The starting design is a 91-residue helical minibinder that rests its first two helices against a DUF192 domain-containing protein from Coriobacteriia.

Target sequence: MNDRYLDEAVAVTASGKRVPILTHTCRGFLERFCGLMLKREVPEACGLYFPGCRSIHTCMMRVPIDVVWVREGEPGELDAVSLDVALKPWRFFAAPRGATGCVEFRAGSFDPADRPAEIARPKKRK

Starting binder sequence: NNDGLDPNNLMDKMMIYAIAHVPLSAYVYANGGDKEALARIEKVSDKMQAVAEAKDKGEDDKKLIKKIDKLLEKLAKIKKDVIAKVKAAAQ

Predicted structure:
């Protein structure tokens, strides 16, 4: 029922730059398999968060994506493990060591020379 | 898997491909990441990407569906070969 809401968050880059983003948490099997496949494009500054994922796929994507691999940090925060840029469609990618999830973004969302170090998600209100 | 997909509908056929591709790739990674198998899968991915591009250029859906059928056959052969390798290594 609430699988379409977006949470406010901030991506903090290695240089300390703060980038406001909106995230949507994908939890159900169908949503996790069909995530970006159901969306024609990923809007700028929007990320799909897949908690607990050990892999992703880009099948049915029309465009490449950027992926921030993450792990749980402080409460309400995600530590970035790595950044994969411009992943091609119709492929499968396994999570790197240490990642417990990922956030998928439109390609070009992050500068690889100043990659995200943290995603600070505010705790849900109400 | 994801409902009654119609193999004569191009978008559903692309989903059928994804349902074959993703578990095969996951199986390969879970069983040691066979580099030969991954290279074969990458070649199939290149061809599937070309199918998607041809649709954007207006190529006929029935022609594209036949191309996907051939790619599914390639994935099935890769799957058979990988499973045999994994079983032989477990002996």

Helix 1 lies across the target's Met37, His57, Cys59, Met60, Trp90, Phe92 and Ala94. Helix 2 meets the target's Trp90 from another side and forms salt bridges with its Arg91 and Arg62. All structures and binding effects here are computed rather than measured, and may be mistaken. Each step mutates the template, meaning the best design so far, and is compared with it.

The first step changes the binder's Met48, which packs on the target's Trp90, to Phe. This is predicted to weaken binding greatly, and the variant has no reliable pose. A rigid ring may not fit where flexible methionine can bend around the tryptophan. The starting design remains the template.

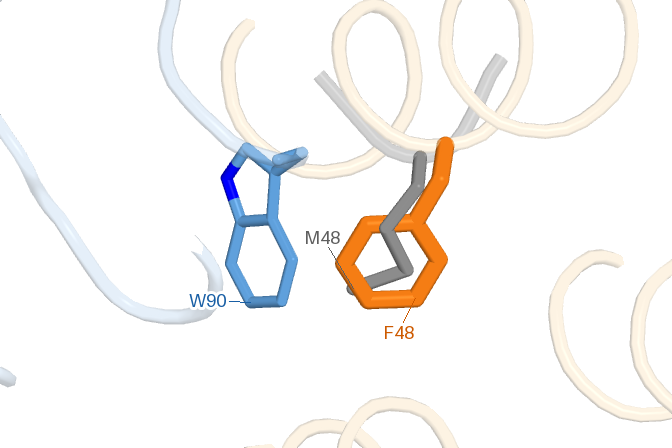
Met48 to Phe beside the target's Trp90, with the old side chain gray, the new one orange and target residues blue, as in all close-ups. Each close-up shows one of several predicted models, with close polar atoms joined by dashes; only those that persist from model to model count as bonds in the text.

Next come Val22 to Gln, Ser25 to Ile and Asp46 to Ala. Val22 sits on the target's His57 and Phe92, Ser25 also touches Phe92, and Asp46 pairs with the target's Arg91. The variant is a far poorer predicted binder and is dropped. No pose can be trusted, but a polar amide in a hydrophobic contact, crowding at position 25 and a lost salt bridge are all possible causes.

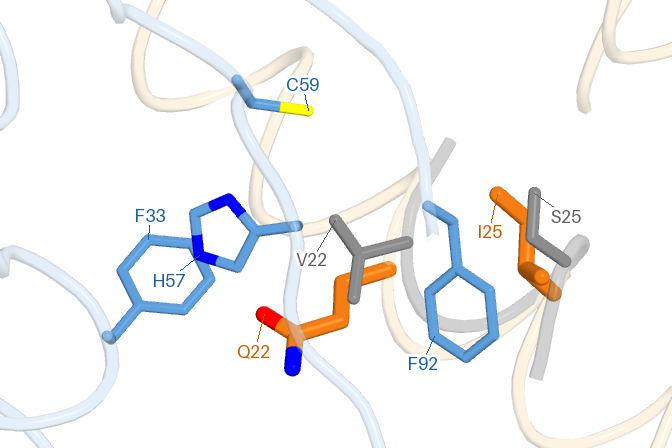
Val22 to Gln and Ser25 to Ile, with the target's Phe33, His57, Cys59 and Phe92.

Glu42 to Asp shortens a helix 2 acid that forms a salt bridge with the target's Arg91. Predicted binding is essentially unchanged, and the template stays. Asp42 makes the same bridge, suggesting that either length can reach, while the binder's Gln49 picks up the target's Pro89.

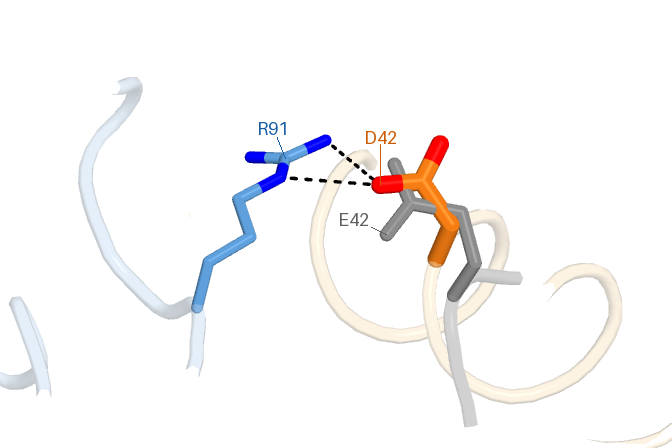
Glu42 to Asp, with the target's Arg91.

The following step combines Tyr17 to Phe, Ile19 to Val and Gln49 to Ile. Tyr17 and Gln49 both lie against the target's Trp90, Gln49 also hydrogen-bonds to its Arg91, and Ile19 grazes its Phe33. Together they are predicted to be strongly deleterious and are discarded. Isoleucine cannot make the glutamine's hydrogen bond, but without a credible pose the loss cannot be traced to one mutation.

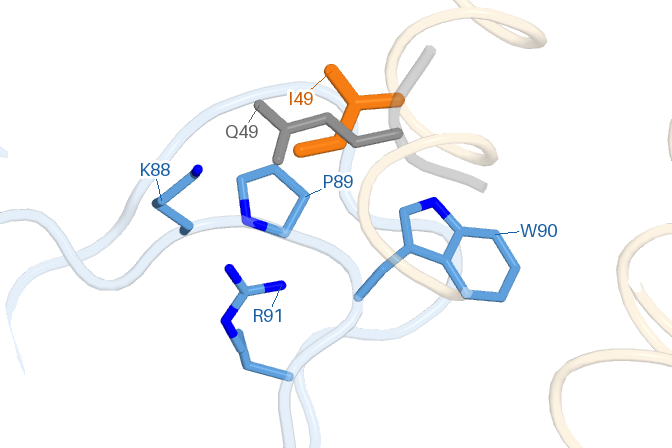
Gln49 to Ile, with the target's Lys88, Pro89, Trp90 and Arg91.

His21 to Phe and Ala52 to Trp are then tried with Glu42 to Asp. In the template, His21 touches the target's Cys59, Ala52 its Trp90 and Glu42 its Arg91. Predicted binding is improved, and this variant becomes the template. Phe21 keeps Cys59 and extends to the target's Trp90, Arg91 and Phe92. Trp52 spreads over the target's Leu38, Met60, Met61, Arg62 and Trp90 and hydrogen-bonds to the Met61 backbone. Asp42, neutral on its own, now only brushes Arg91. The gain probably comes from the rings covering more hydrophobic surface, though their shares cannot be separated.

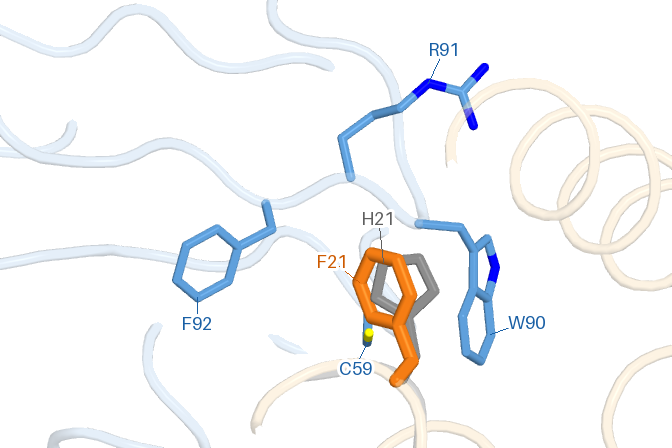
His21 to Phe, with the target's Cys59, Trp90, Arg91 and Phe92.

On this template, Met14 goes to Gln, Gln49 to Asp and Trp52 to Leu. Met14 contacts the target's Trp90, Gln49 its Pro89 and Arg91, and Trp52 the broad patch around its Met61. The combination is predicted to impair binding and is not kept. Gln14 touches the target's Met60 and Trp90, and Asp49 bridges to Arg91 but leaves Pro89. Leu52 retains only Trp90. Losing the indole's reach and hydrogen bond is a likely cause, although the other mutations may contribute.

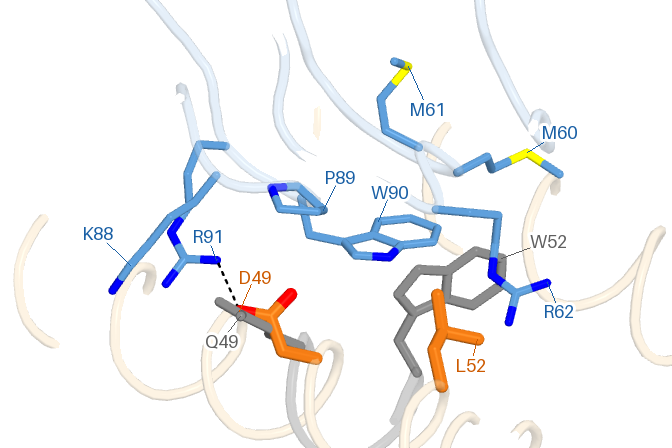
Trp52 to Leu and Gln49 to Asp, with the target's Met60, Met61, Arg62 and Lys88 through Arg91.

Another step changes Tyr29 to Met, Ser45 to Ala and Met48 to Val. Tyr29 covers the target's Phe92 and Ala94, Ser45 hydrogen-bonds to the backbone of its Trp90 and to Arg91, and Met48 leans on Trp90. Predicted binding is sharply reduced, so the template stands. Met29 keeps only Phe92, while Ala45 and Val48 both touch Trp90. The serine's hydrogen bonds are gone, which may remove an anchor, and valine is also a poorer helix former than methionine.

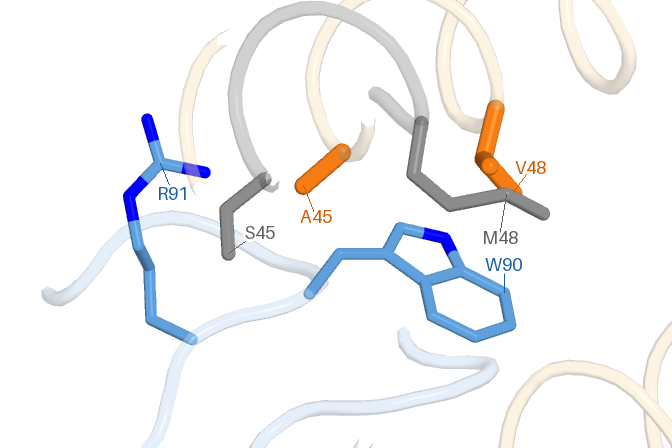
Ser45 to Ala and Met48 to Val, with the target's Trp90 and Arg91.

Ala18 to Asp, Asp42 to Glu and Ser45 to Glu follow. Ala18 nestles against the target's Cys59, Asp42 is at the fringe of its Arg91, and Ser45 bonds to its Trp90 backbone. The result is a much poorer predicted binder with no dependable pose, and it is set aside. Since the starting design tolerates Glu42, the likelier problem is placing larger, charged groups at the close contacts of positions 18 and 45.

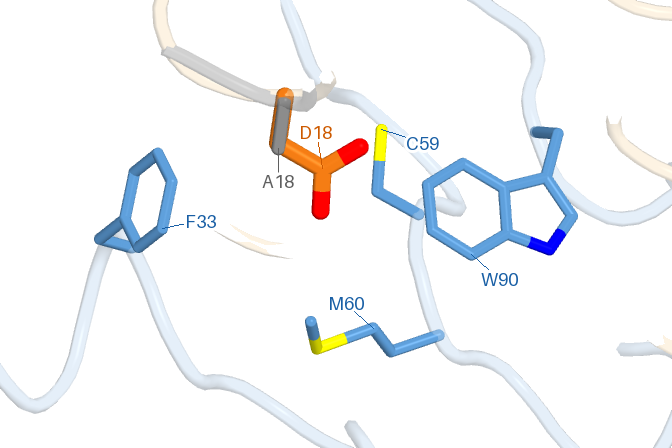
Ala18 to Asp, with the variant laid onto the template's pose near the target's Phe33, Cys59, Met60 and Trp90.

Ala26 to Thr alters a helix 1 residue that lies against the target's Phe92. It is predicted to strengthen binding and enters the template. Thr26 makes only glancing contact with Phe92, so the contacts do not explain the gain.

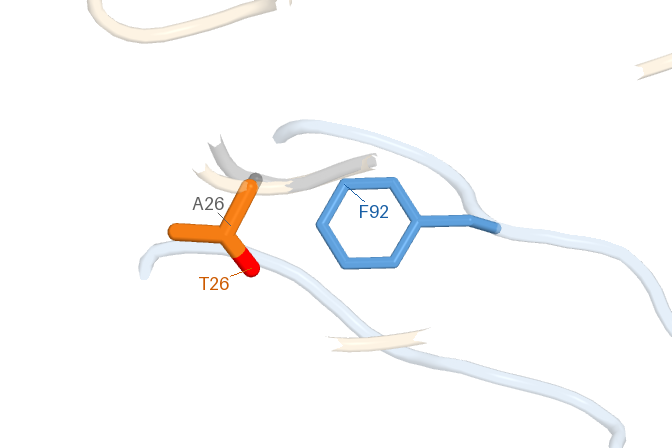
Ala26 to Thr, with the target's Phe92.

Gln49 to Glu is next, together with Lys77 to Glu and Lys79 to Arg. Gln49 touches the target's Pro89 and hydrogen-bonds to its Arg91, while both lysines are on helix 3, with no lasting target contact. The set is predicted to be neutral and is not adopted. Glu49 keeps Pro89 and turns the hydrogen bond into a salt bridge. A backbone hydrogen bond with Arg91 passes from the binder's Ser45 to its Asp42, and the helix 3 positions stay clear of the target.

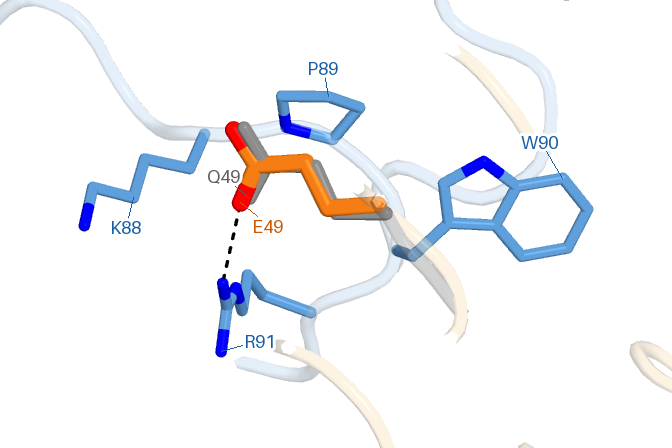
Gln49 to Glu, with the target's Lys88, Pro89, Trp90 and Arg91.

Gln49 to Glu and Lys77 to Glu are then joined by Asp56 to Glu, at a residue that now only skims the target's Arg62. Predicted binding is again about the same, and the template holds. Glu49 bridges to the target's Arg91 and touches its Lys88 and Pro89. Glu56 still only skims Arg62, so its extra length appears to add little.

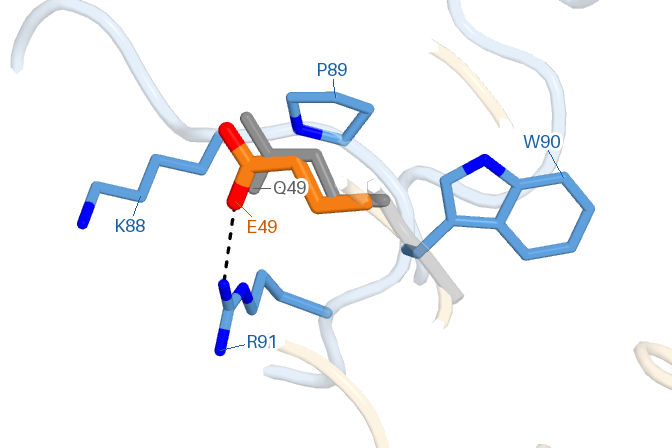
Gln49 to Glu, shown against the target's Lys88 through Arg91.

Gln49 to Glu is also tried alone, replacing the amide beside the target's Pro89 and Arg91. It is predicted to be neutral and is not retained. The salt bridge with Arg91 forms, but its attraction may be offset by the cost of stripping water from the charges.

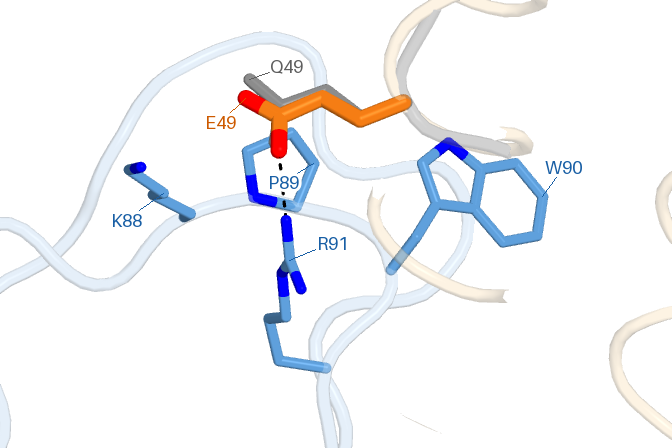
Gln49 to Glu as a single mutation, with the target's Lys88, Pro89, Trp90 and Arg91.

The next step adds Asn2 to Leu and Pro23 to Ala to the same Gln49 to Glu mutation. Neither Asn2, in the N-terminal loop, nor Pro23, within helix 1, is in steady contact with the target. This variant is a better predicted binder and becomes the template. Leu2 and Ala23 make no steady contact either, but Glu49 now bridges to both Lys88 and Arg91 of the target. Helix 1 contacts shift: Met11 gains the target's Leu38, Val22 trades its Phe92 for Phe33, and Met14 leaves its Trp90. Proline disrupts helical hydrogen bonding, so alanine may let the helix seat better. Because Glu49 alone is neutral, the added mutations seem to matter, but neither is isolated.

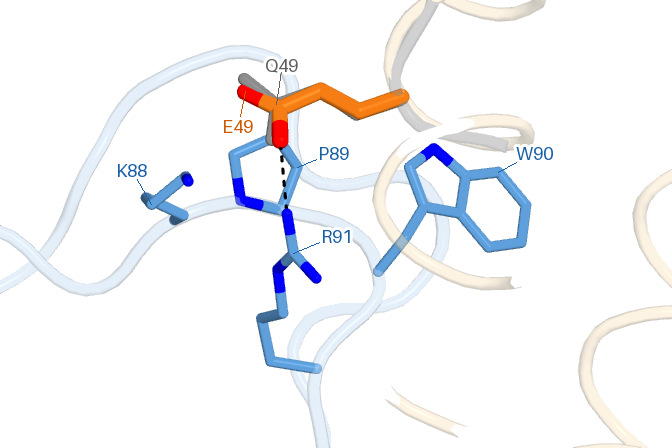
Gln49 to Glu, with the neighbouring target residues Lys88, Pro89, Trp90 and Arg91.

Lys55 to Leu removes a positive charge on helix 2 that sits close to the target's Arg62, also positive. Predicted binding is effectively unchanged, and Lys55 stays. Leu55 finds no stable contact, and any repulsion from the flexible lysine was probably weak.

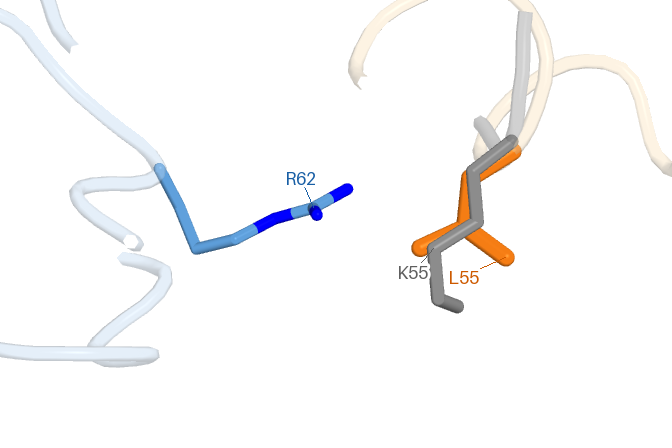
Lys55 to Leu, with the target's Arg62.

Tyr17 to Glu, Thr26 to Gly and Asp46 to Tyr come next. Tyr17 rests on the target's Trp90, Thr26 grazes its Phe92, and Asp46 pairs with its Arg91. They are predicted to weaken binding and are not carried forward. Glu17 and Gly26 keep the same neighbours, while Tyr46 lies against Arg91 without a salt bridge. The binder's Asp42 also loses its bonds to Arg91, and Ser45 its bond to the Trp90 backbone. The breakup of this polar network plausibly outweighs some added helix 1 packing, and glycine may also loosen that helix.

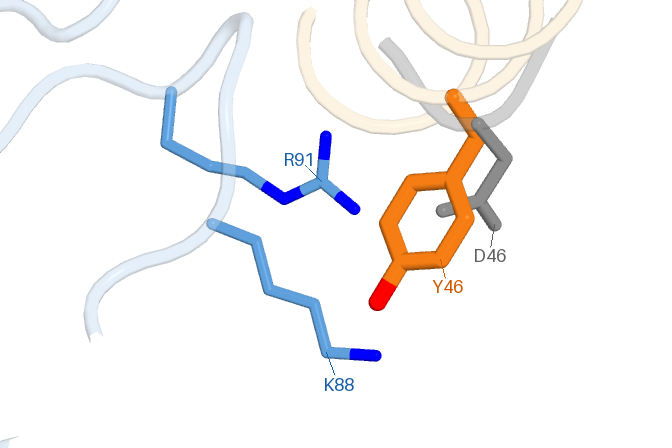
Asp46 to Tyr, with the target's Lys88 and Arg91.

Ala20 to Val on helix 1 is combined with Glu73 to Lys and Ile83 to Val on helix 3, all positions without regular target contact. The mutations are predicted to be neutral, leaving the template as it is. The new residues also stay off the interface, which probably explains the lack of effect.

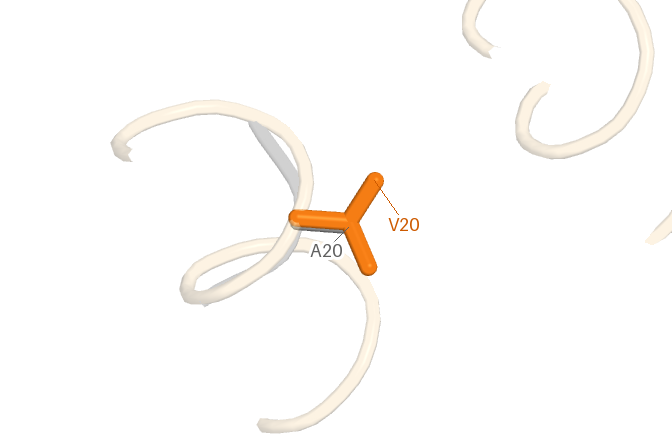
Ala20 to Val, with no target residue near enough to be drawn.

Lys79 to Arg is tried by itself, at a helix 3 position that does not engage the target. Predicted binding is about the same, and the mutation is not kept. Arg79 preserves the charge and likewise makes no steady contact.

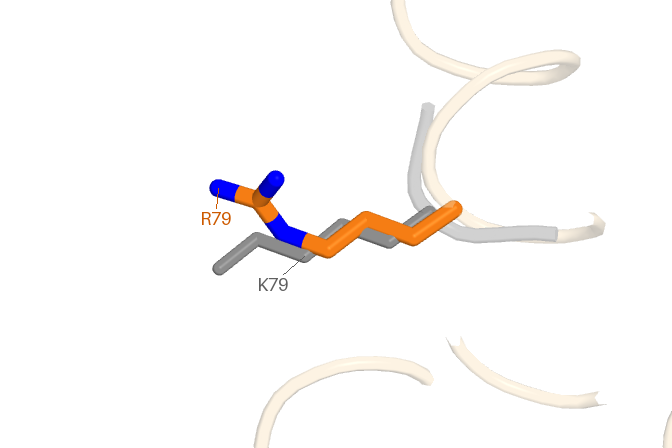
Lys79 to Arg, with no target residue within drawing range.

The best design is the last template, which carries Asn2 to Leu, His21 to Phe, Pro23 to Ala, Ala26 to Thr, Glu42 to Asp, Gln49 to Glu and Ala52 to Trp. It is a far better predicted binder than the starting design, and its interface is modelled with confidence.

Final binder sequence: NLDGLDPNNLMDKMMIYAIAFVALSTYVYANGGDKEALARIDKVSDKMEAVWEAKDKGEDDKKLIKKIDKLLEKLAKIKKDVIAKVKAAAQ

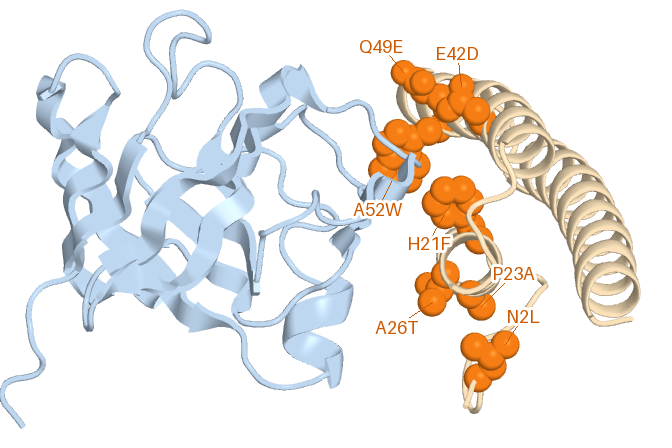
The final complex, with the target pale blue, the binder pale orange and side chains that differ from the start as orange spheres.

The predictions favor a binder that surrounds the target's Trp90 and covers the hydrophobic surface on either side. In the binder, that means Tyr17 and flexible Met48 against Trp90, Phe21 spanning the target's Cys59 to Phe92, and Trp52 reaching its Leu38, Met60 and Met61. The binder's Met11, Met15, Ile19 and Val22 extend the packing over the target's Phe33, Met37 and Leu38, and Tyr29 covers its Phe92 and Ala94. Small residues appear to suit binder positions 18, 25 and 45, with Ser45 bonding to the Trp90 backbone. The favored design presents acids at 42, 46 and 49 to the target's Arg91 and Lys88, and has threonine at 26 and no proline at 23.

The clearest thing to avoid is phenylalanine at binder position 48. On the weaker evidence of grouped mutations, the predictions also disfavor large or charged residues at 18 and 45, losing the Ser45 hydroxyl or the Asp46 charge, and shrinking Trp52. The mutations tried on helix 3 or opposite the target's Arg62 bring no predicted gain.